Student: The target is a bacterial cyclophilin-like domain-containing protein: MNRRVLVTIVLFLMCFSAMSKPTTLKISIGSQVFYASLEASESAAALVNQLPFSLSMVELNGNEKYAELKQALPTQAESVGKIQAGDLLLFGNNVLVLFYESFSTPYRYTRIGKVRDIAGLSKALGTGNCQVKFELNP

The starting antibody Fv is: VH: EVQLVQSGAEVKKPGSSVKVSCKASGYASTDYIYHWVRQAPGQGLEWIGEIAIFYGARNYNQKFKDRATLTVDKSTSTAYMELSSLRSEDTAVYYCARVDIRRTPTINLDIWGQGTLVTVSS VL: DIQMTQSPSSVSASVGDRVTITCKASQGIYDGLAWYQQKPGKSPKLLIYAAGNLPSGVPSRFSDSGSGTDFTLTISSLQPEDFATYFCQQDFQDPLTFGGGTKVEIK

Predicted starting complex, target first:
């Protein structure tokens, strides 16, 4: 009875763990609706556990709106280098920031998610403070 | 030219609290991030945390989050670091440092205060 | 936390010497590295930020090299005012962390 040793070239369909669809956040600003993909992270999961909520978001620098969350999130703050319009980030452990312009920053943030299609986002947010509703998109 | 002037040296007993001030000269602006860093005698530097005035937000090194409180008085351009439940190992020089977000390029930790010696002894 | 390992802990050198100090991060920090000079009884002074960038007023004899995890500060020709302790620091990831320092002493 002969056993043969096979030399197998391992053919990968690659990483298996990351093929799931990203969790999607629905962001409503007046009559306008936007969708953000959330990070596969402890921080993003903790945000989902607080949904739905509305925030009175404060204008800053003509490039972002921010608000304090009721409950702190876990953090993994790192340098982001360049902000992209649509980035949804956390400063410290409780300030949610929605960016609507792109620019470079030395600041560290925990990444939460990113708005998929930013067309009309800046206009919907407007130039002042605004009310933004966040909810899980089924 | 911006200068950061810190409050004077303090001698504290274990279990008490200390509040160190850091006053910025020049601007009446609130467009800054203040960092706090300490240096125990004969040791290296240790980051305590930061406060971003424009967000109204604080970010702490996990080591200090239960004992440190960072605040700012915008009207006086003065940042504060309070450390509670002091122990002998909290004996250190405490520094404030600042980031000016109006500066291009923005540079982290480019302006430092002179330091405040806090001595914790019975 | 990102550990910053700095070597040597001290160096004895003469005026005019070339001095190199190394700093190693426990994980990749891209260009998120700064170098500070500290003289006795003084606060740290920024020498280099974002790996390779000198603030205005820092002498050109100071330079650094490296990226990722391994960084080197070089003083091309040591001057009397350069006898001090030097620290590296990463500002890529919270918490911000510093190297243990390198004391540059007169030989």
């Amino acid at each position: 009875m002969n056993r043969r040793v096979l030399v197998t070239i391992v053919l990968f369909l690659m990483c298996f763990s990351a093929m799931s669809k990203p969790t999607t956040l629905k962001i409503s600003i007046g009559s306008q609706v936007f969708y953000a993909s959330l990070e596969a992270s402890e921080s993003a999961a903790a945000l989902v556990n607080q949904l739905p909520f509305s925030l009175s978001m404060v204008e800053l620098n003509g490039n972002e709106k921010y608000a304090e969350l009721k409950q702190a999130l876990p953090t993994q703050a790192e340098s982001v280098g360049k902000i992209q319009a649509g980035d949804l980030l956390l400063f410290g452990n409780n300030v949610l920031v929605l960016f609507y312009e792109s620019f470079s920053t030395p600041y560290r943030y925990t990444r939460i998610g990113k708005v998929r299609d930013i067309a009309g986002l800046s206009k919907a947010l407007g130039t002042g403070n605004c009310q933004v509703k966040f909810e899980l998109n089924p | 030219e911006v200068q950061l002037v810190q409050s004077g040296a303090e001698v504290k007993k274990p279990g008490s609290s200390v509040k160190v001030s850091c006053k910025a000269s020049g601007y009446a602006s609130t467009d800054y991030i203040y960092h706090w860093v300490r240096q125990a005698p004969g040791q290296g530097l240790e980051w305590i945390g930061e406060i971003a005035i424009f967000y109204g937000a604080r970010n702490y090194n996990q080591k200090f989050k239960d004992r440190a409180t960072l605040t700012v008085d915008k009207s006086t351009s003065t940042a504060y670091m309070e450390l509670s439940s002091l122990r002998s190992e909290d004996t250190a020089v405490y520094y404030c440092a600042r980031v000016d977000i109006r500066r291009t390029p923005t540079i982290n930790l480019d302006i430092w205060g002179q330091g405040t010696l806090v001595t914790v002894s019975s | 936390d990102i550990q910053m390992t700095q070597s040597p802990s001290s160096v004895s050198a003469s005026v005019g010497d070339r001095v190199t100090i190394t700093c190693k991060a426990s994980q990749g920090i891209y260009d998120g590295l700064a170098w500070y000079q500290q003289k006795p009884g003084k606060s740290p002074k920024l020498l280099i930020y974002a790996a390779g960038n000198l603030p205005s007023g820092v002498p050109s004899r100071f330079s650094d090299s490296g990226s990722g995890t391994d960084f080197t500060l070089t003083i091309s020709s040591l001057q009397p005012e350069d006898f001090a302790t030097y620290f590296c620091q990463q500002d890529f990831q919270d918490p911000l962390t510093f190297g243990g320092g390198t004391k540059v002493e007169i030989k």

Tutor: Every structure and effect here is a computed prediction, not a measurement.

Student: Numbering each chain sequentially, heavy Arg58 grazes target Gly92 and Asn93, while heavy Pro105 has no stable contact. Would heavy R58A and P105E disrupt binding?

Tutor: No, predicted binding is greatly enhanced, and this variant becomes the reference. Ala58 still grazes target Gly92, and Glu105 finds no steady partner. Heavy Ile107 gains packing against target Pro106, while heavy Ile101 loses it against target Tyr107. These shifts don't explain so large a gain.

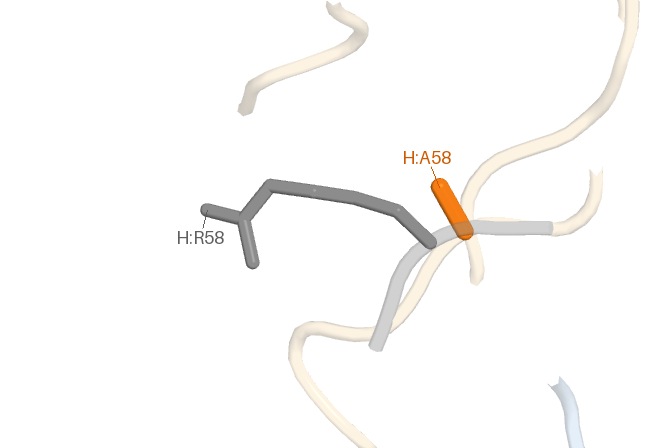
Heavy R58A, old side chain gray and new orange; target residues, otherwise blue, are too distant to appear. These views use one predicted model apiece and draw its polar contacts as dashes; the text counts only contacts that most of the models share.

Student: Heavy Arg102 and Thr104 make no lasting contact. Would you expect heavy R102Y and T104L to help engage the target?

Tutor: No, modelled engagement seems unaffected, so the reference stays. Neither replacement settles against the target, which probably explains it.

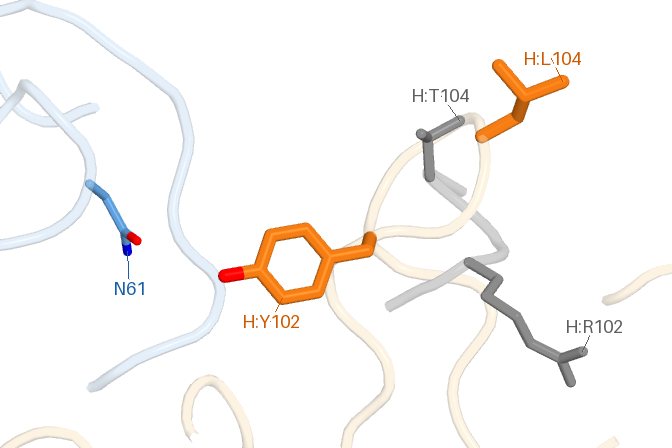
Heavy R102Y and T104L, with target Asn61.

Student: Heavy Ile33 rests on target Phe91 and Tyr107. Heavy Tyr55 nestles among target Leu60, Tyr66, Phe91, Val95, Val97 and Tyr109, hydrogen-bonding to Glu64 and Tyr109. Light Asp94 holds target Ala77 and salt-bridges target Arg108, which light Leu96 also touches. Do heavy I33L and Y55R with light D94S and L96F leave binding intact?

Tutor: No, they severely impair predicted binding, and no reliable pose emerges. Putting a charge in a largely hydrophobic pocket and removing a salt bridge are plausible causes, though neither is isolated.

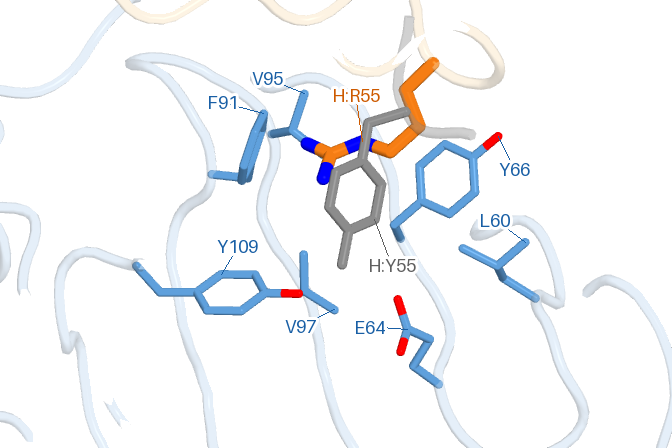
Heavy Y55R overlaid on the reference pose, with target Glu64, Tyr66 and Phe91.

Student: In light CDR3, Asp91 skims target Ser79 and Arg108, Phe92 makes a backbone hydrogen bond with target Ser79, Gln93 bonds to target Glu78, and Asp94 holds target Ala77 and Arg108. Should I worry that light D91S, F92Y, Q93G and D94E might wreck binding?

Tutor: Yes, binding is predicted to worsen. Glu94 keeps the salt bridge, but the hydrogen bonds to target Ala77, Glu78 and Ser79 disappear. Preserving that charge apparently cannot replace the loop's fit.

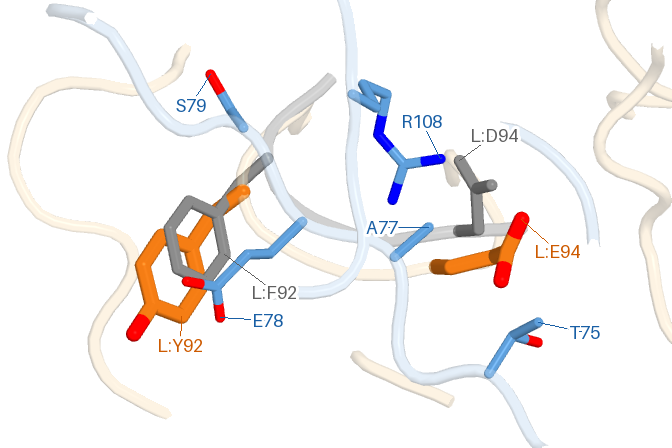
Light F92Y and D94E, with target Ala77, Glu78, Ser79 and Arg108.

Student: Heavy Ala57 sits against target Phe91, and light Asp91 only brushes the target. Do heavy A57I and light D91Y improve binding?

Tutor: No, they make computed binding much worse. Yet Ile57 adds contact with target Val95, and Tyr91 makes a backbone hydrogen bond to target Ser79. The contacts don't explain the loss, though the added bulk may fit poorly.

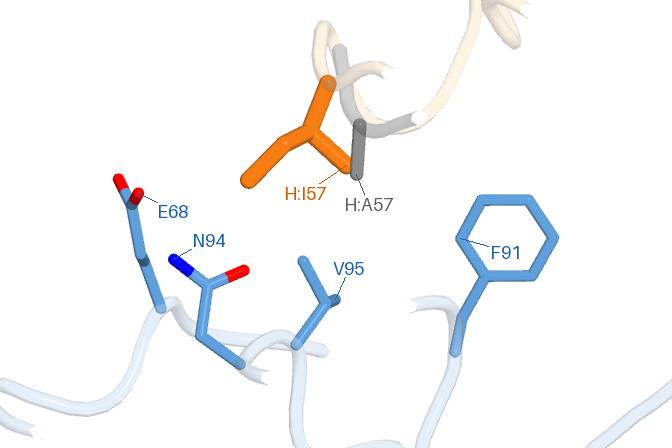
Heavy A57I, with target Phe91 and Val95.

Student: Heavy Asp31 grazes target Asn61 and Tyr107. Heavy Phe54 lies against target Leu60 and Tyr107, with a backbone hydrogen bond to Tyr66. How do heavy D31V and F54I affect the thermodynamic favourability of binding?

Tutor: It is predicted to be about the same, so the reference stands. Val31 has no steady contact, while Ile54 loses the hydrogen bond but keeps both packing partners. A nonaromatic hydrophobic residue may suffice there.

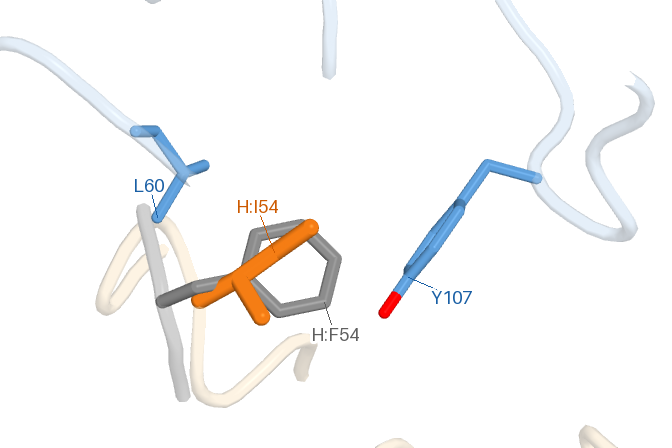
Heavy F54I, with target Leu60 and Tyr107.

Student: Heavy Glu50 and light Asp94 both salt-bridge target Arg108, heavy Tyr55 fills its pocket, and light Gln93 bonds to target Glu78. Would heavy E50M and Y55I with light Q93K and D94V disrupt binding?

Tutor: Yes, predicted binding is badly disrupted, with no trustworthy pose. Losing both acidic partners of target Arg108 along with the pocket's aromatic ring is a likely reason.

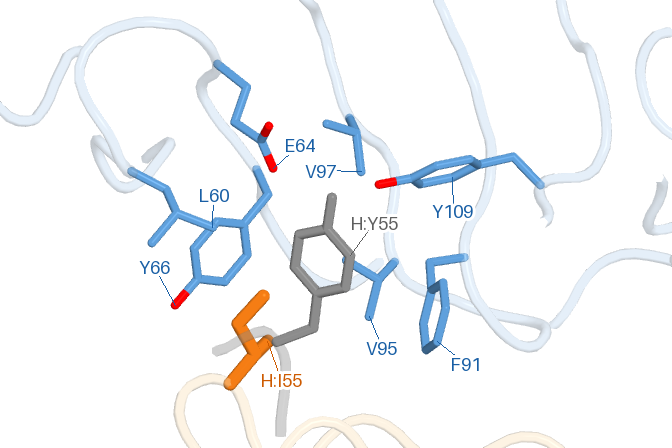
Heavy Y55I overlaid on the reference pose, with target Tyr66, Phe91 and Tyr109.

Student: Heavy Ile33 and Ala52 meet target Phe91, light Phe92 lies along target Glu78 and Ser79, and light Leu96 touches target Arg108. Would you expect heavy I33T and A52D with light F92N and L96F to help?

Tutor: No, they are expected to hinder engagement greatly. Phe96 keeps its contact, but Thr33 loses target Phe91, and Asn92 retains only backbone bonds to target Ser79. Although Asp52 hydrogen-bonds to target Tyr107, polar residues probably suit this aromatic patch poorly.

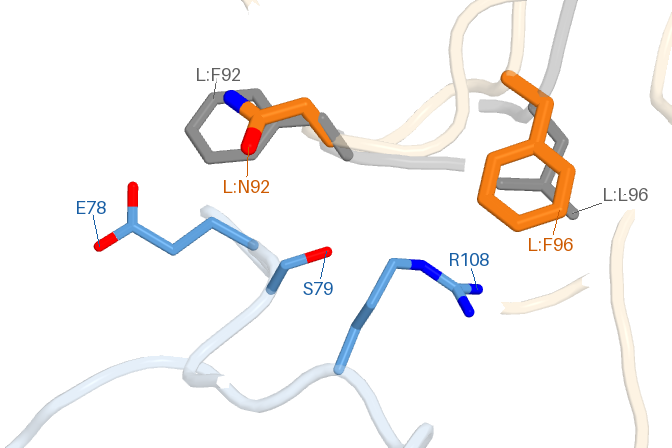
Light F92N and L96F, with target Glu78, Ser79 and Arg108.

Student: In heavy CDR3, Ile101 brushes target Tyr107, Ile107 rests on target Pro106, and Arg103 and Thr104 lack stable contacts. Do heavy I101D, R103Y, T104L and I107V leave binding intact?

Tutor: Yes, and they improve it in the prediction, making this the new reference. All four new residues lightly touch target Pro106, and heavy Glu105 now packs against target Ser104. The loop may sit better as a whole, but no single mutation can take credit.

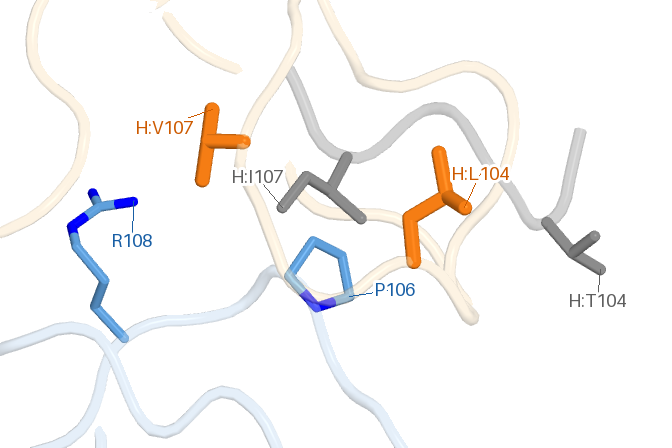
Heavy I107V and T104L, the earlier binder overlaid on the new pose, with target Pro106 and Arg108.

Student: Heavy Tyr55 occupies the pocket, heavy Thr106 skims target Thr105 and Pro106, light Leu96 meets target Arg108, and light Asn53 has no steady partner. Should I worry about heavy Y55A and T106S with light N53F and L96W?

Tutor: Yes, binding is predicted to worsen sharply, and the pose is uncertain. Alanine would leave the pocket mostly empty, and tryptophan might crowd target Arg108.

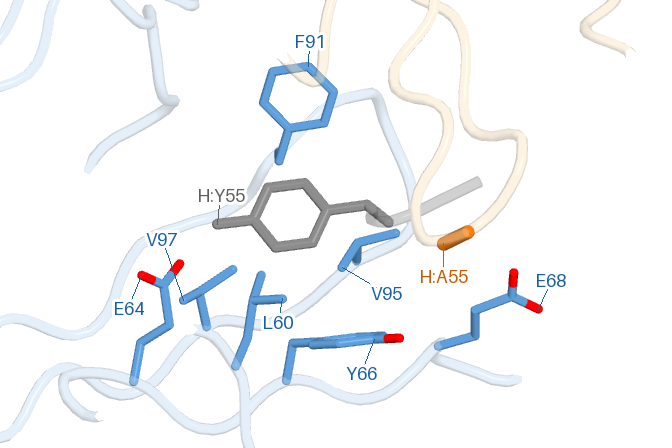
Heavy Y55A, with target Leu60, Tyr66 and Phe91.

Student: Heavy Asp31 now makes a backbone hydrogen bond to target Tyr107, which heavy Ile33 also touches. Heavy Tyr55 bonds to target Glu64 and Tyr109, and light Gln93 to target Glu78. Do heavy D31Y, I33L and Y55F with light Q93Y improve binding?

Tutor: No, modelled binding is far worse. Tyr31 bonds to target Asn61 instead, and Leu33 packs as before. Phe55 stays in the pocket without either hydrogen bond, and Tyr93 loses its bond too. That suggests the heavy Tyr55 hydroxyl matters, though the other mutations may contribute.

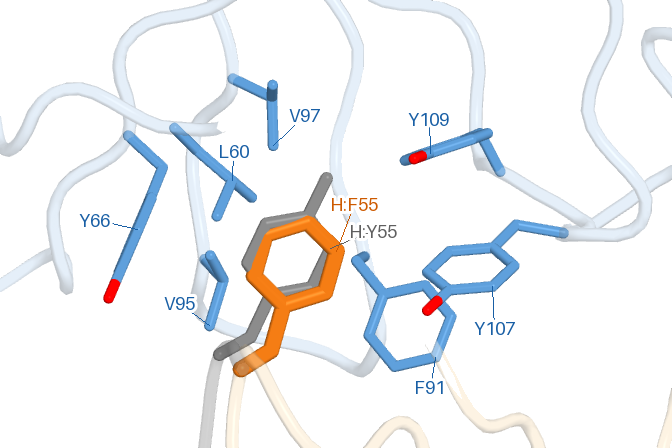
Heavy Y55F, with target Tyr66, Phe91 and Tyr109.

Student: Heavy Tyr32 and Ala58 graze target Tyr107 and Gly92 respectively, heavy Tyr55 fills the pocket, and light Gln93 meets target Gln76 and Glu78. How do heavy Y32M, Y55V and A58T with light Q93W affect the favourability of binding?

Tutor: It drops steeply in the prediction, leaving no dependable pose. Valine probably cannot fill the pocket, and it has no hydroxyl to offer.

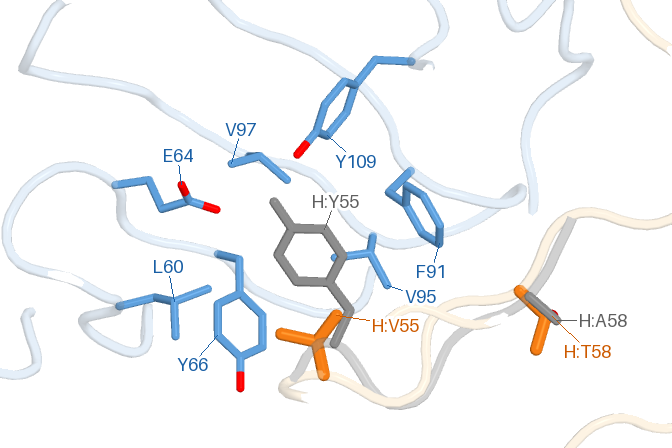
Heavy Y55V and A58T overlaid on the reference pose, with target Glu64, Phe91 and Tyr109.

Student: Heavy Glu50 touches target Phe91 and salt-bridges target Arg108, while heavy Asp101 brushes target Pro106. Would heavy E50Y and D101Y disrupt binding?

Tutor: Yes, predicted binding is severely disrupted. Tyr50 keeps the packing without the salt bridge, Tyr101 has no lasting contact, and heavy Glu105 no longer packs against target Ser104. New light-chain backbone bonds apparently cannot compensate for these losses.

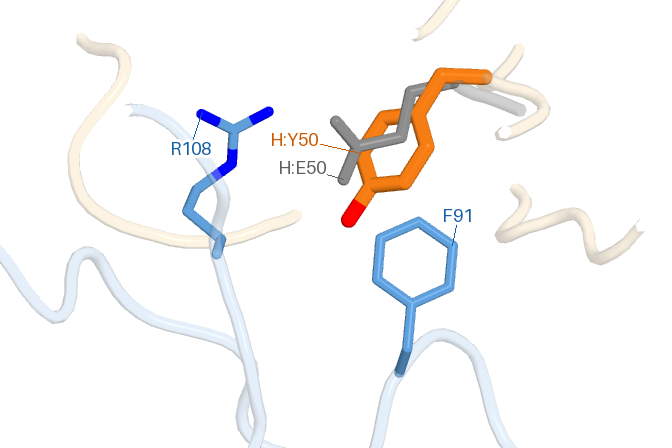
Heavy E50Y, with target Phe91 and Arg108.

Student: Heavy Asp31, Tyr32 and Ile33 all border target Tyr107, with Ile33 also reaching target Phe91. Light Tyr30 lacks a steady contact. Would you expect heavy D31F, Y32L and I33V with light Y30K to help?

Tutor: No, they are expected to hinder engagement. Phe31 loses the backbone bond to target Tyr107, Val33 no longer packs against target Phe91, and light Gln93 releases target Glu78. Together, these losses may account for it.

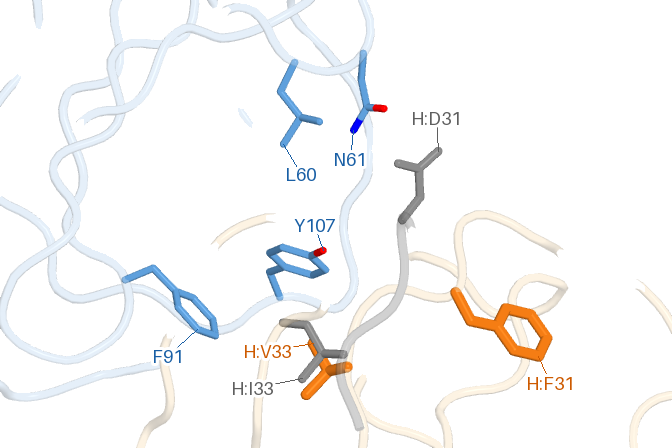
Heavy I33V and D31F, with target Asn61, Phe91 and Tyr107.

Student: Heavy Val107 skims target Pro106 and Arg108, and light Gly32 has no stable contact. Do heavy V107L and light G32Y leave binding intact?

Tutor: Yes, predicted binding is essentially untouched, and the reference is kept. Leu107 still brushes target Pro106, and Tyr32 packs against target Ser79, an extra contact that seems to add little.

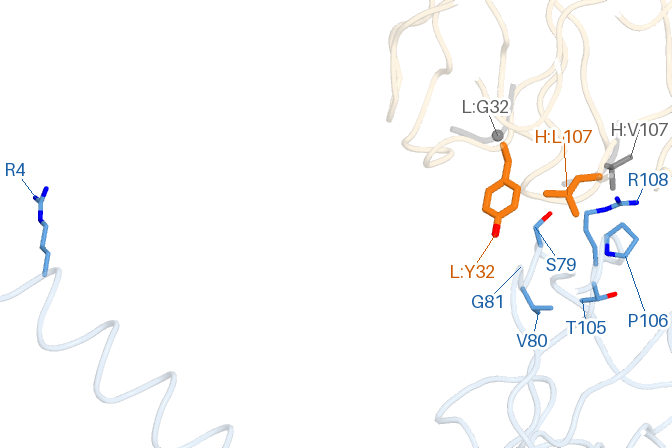
Light G32Y and heavy V107L, with target Ser79, Pro106 and Arg108.

Student: Which design is best overall?

Tutor: The one carrying heavy R58A, I101D, R103Y, T104L, P105E and I107V, which is predicted to bind far better than the start: VH: EVQLVQSGAEVKKPGSSVKVSCKASGYASTDYIYHWVRQAPGQGLEWIGEIAIFYGAANYNQKFKDRATLTVDKSTSTAYMELSSLRSEDTAVYYCARVDDRYLETVNLDIWGQGTLVTVSS VL: DIQMTQSPSSVSASVGDRVTITCKASQGIYDGLAWYQQKPGKSPKLLIYAAGNLPSGVPSRFSDSGSGTDFTLTISSLQPEDFATYFCQQDFQDPLTFGGGTKVEIK

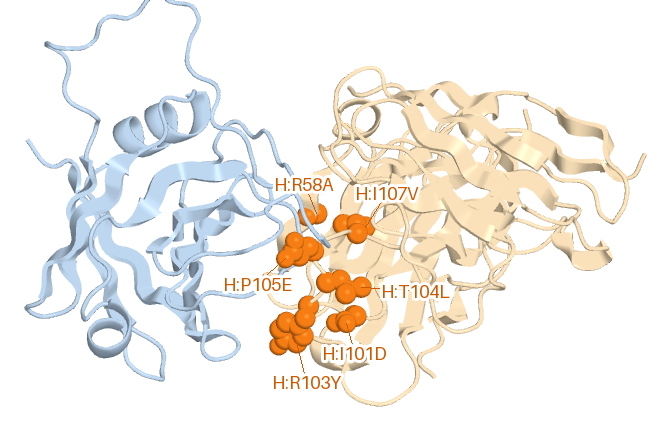
The final complex, target pale blue and binder pale orange, with mutated side chains as orange spheres.

Student: What does this target want from a binder?

Tutor: The predictions favor tyrosine at heavy 55, with its ring in the hydrophobic pocket and its hydroxyl reaching target Glu64 and Tyr109. Every variant replacing it fares far worse, though each carries other mutations. Around target Phe91 and Tyr107, they favor hydrophobic residues at heavy 33 and 54 and small ones at heavy 52 and 57.

They also favor acidic heavy Glu50 and light Asp94 around target Arg108, with light Leu96 alongside, and light Phe92 and Gln93 along target Glu78 and Ser79. Heavy CDR3 offers room to improve: in the final model, its Glu105 salt-bridges target Lys82 and hydrogen-bonds to target Ser104. The predictions argue against removing the acids around target Arg108, disturbing light CDR3's hydrogen bonds, or adding bulk or charge beside target Phe91.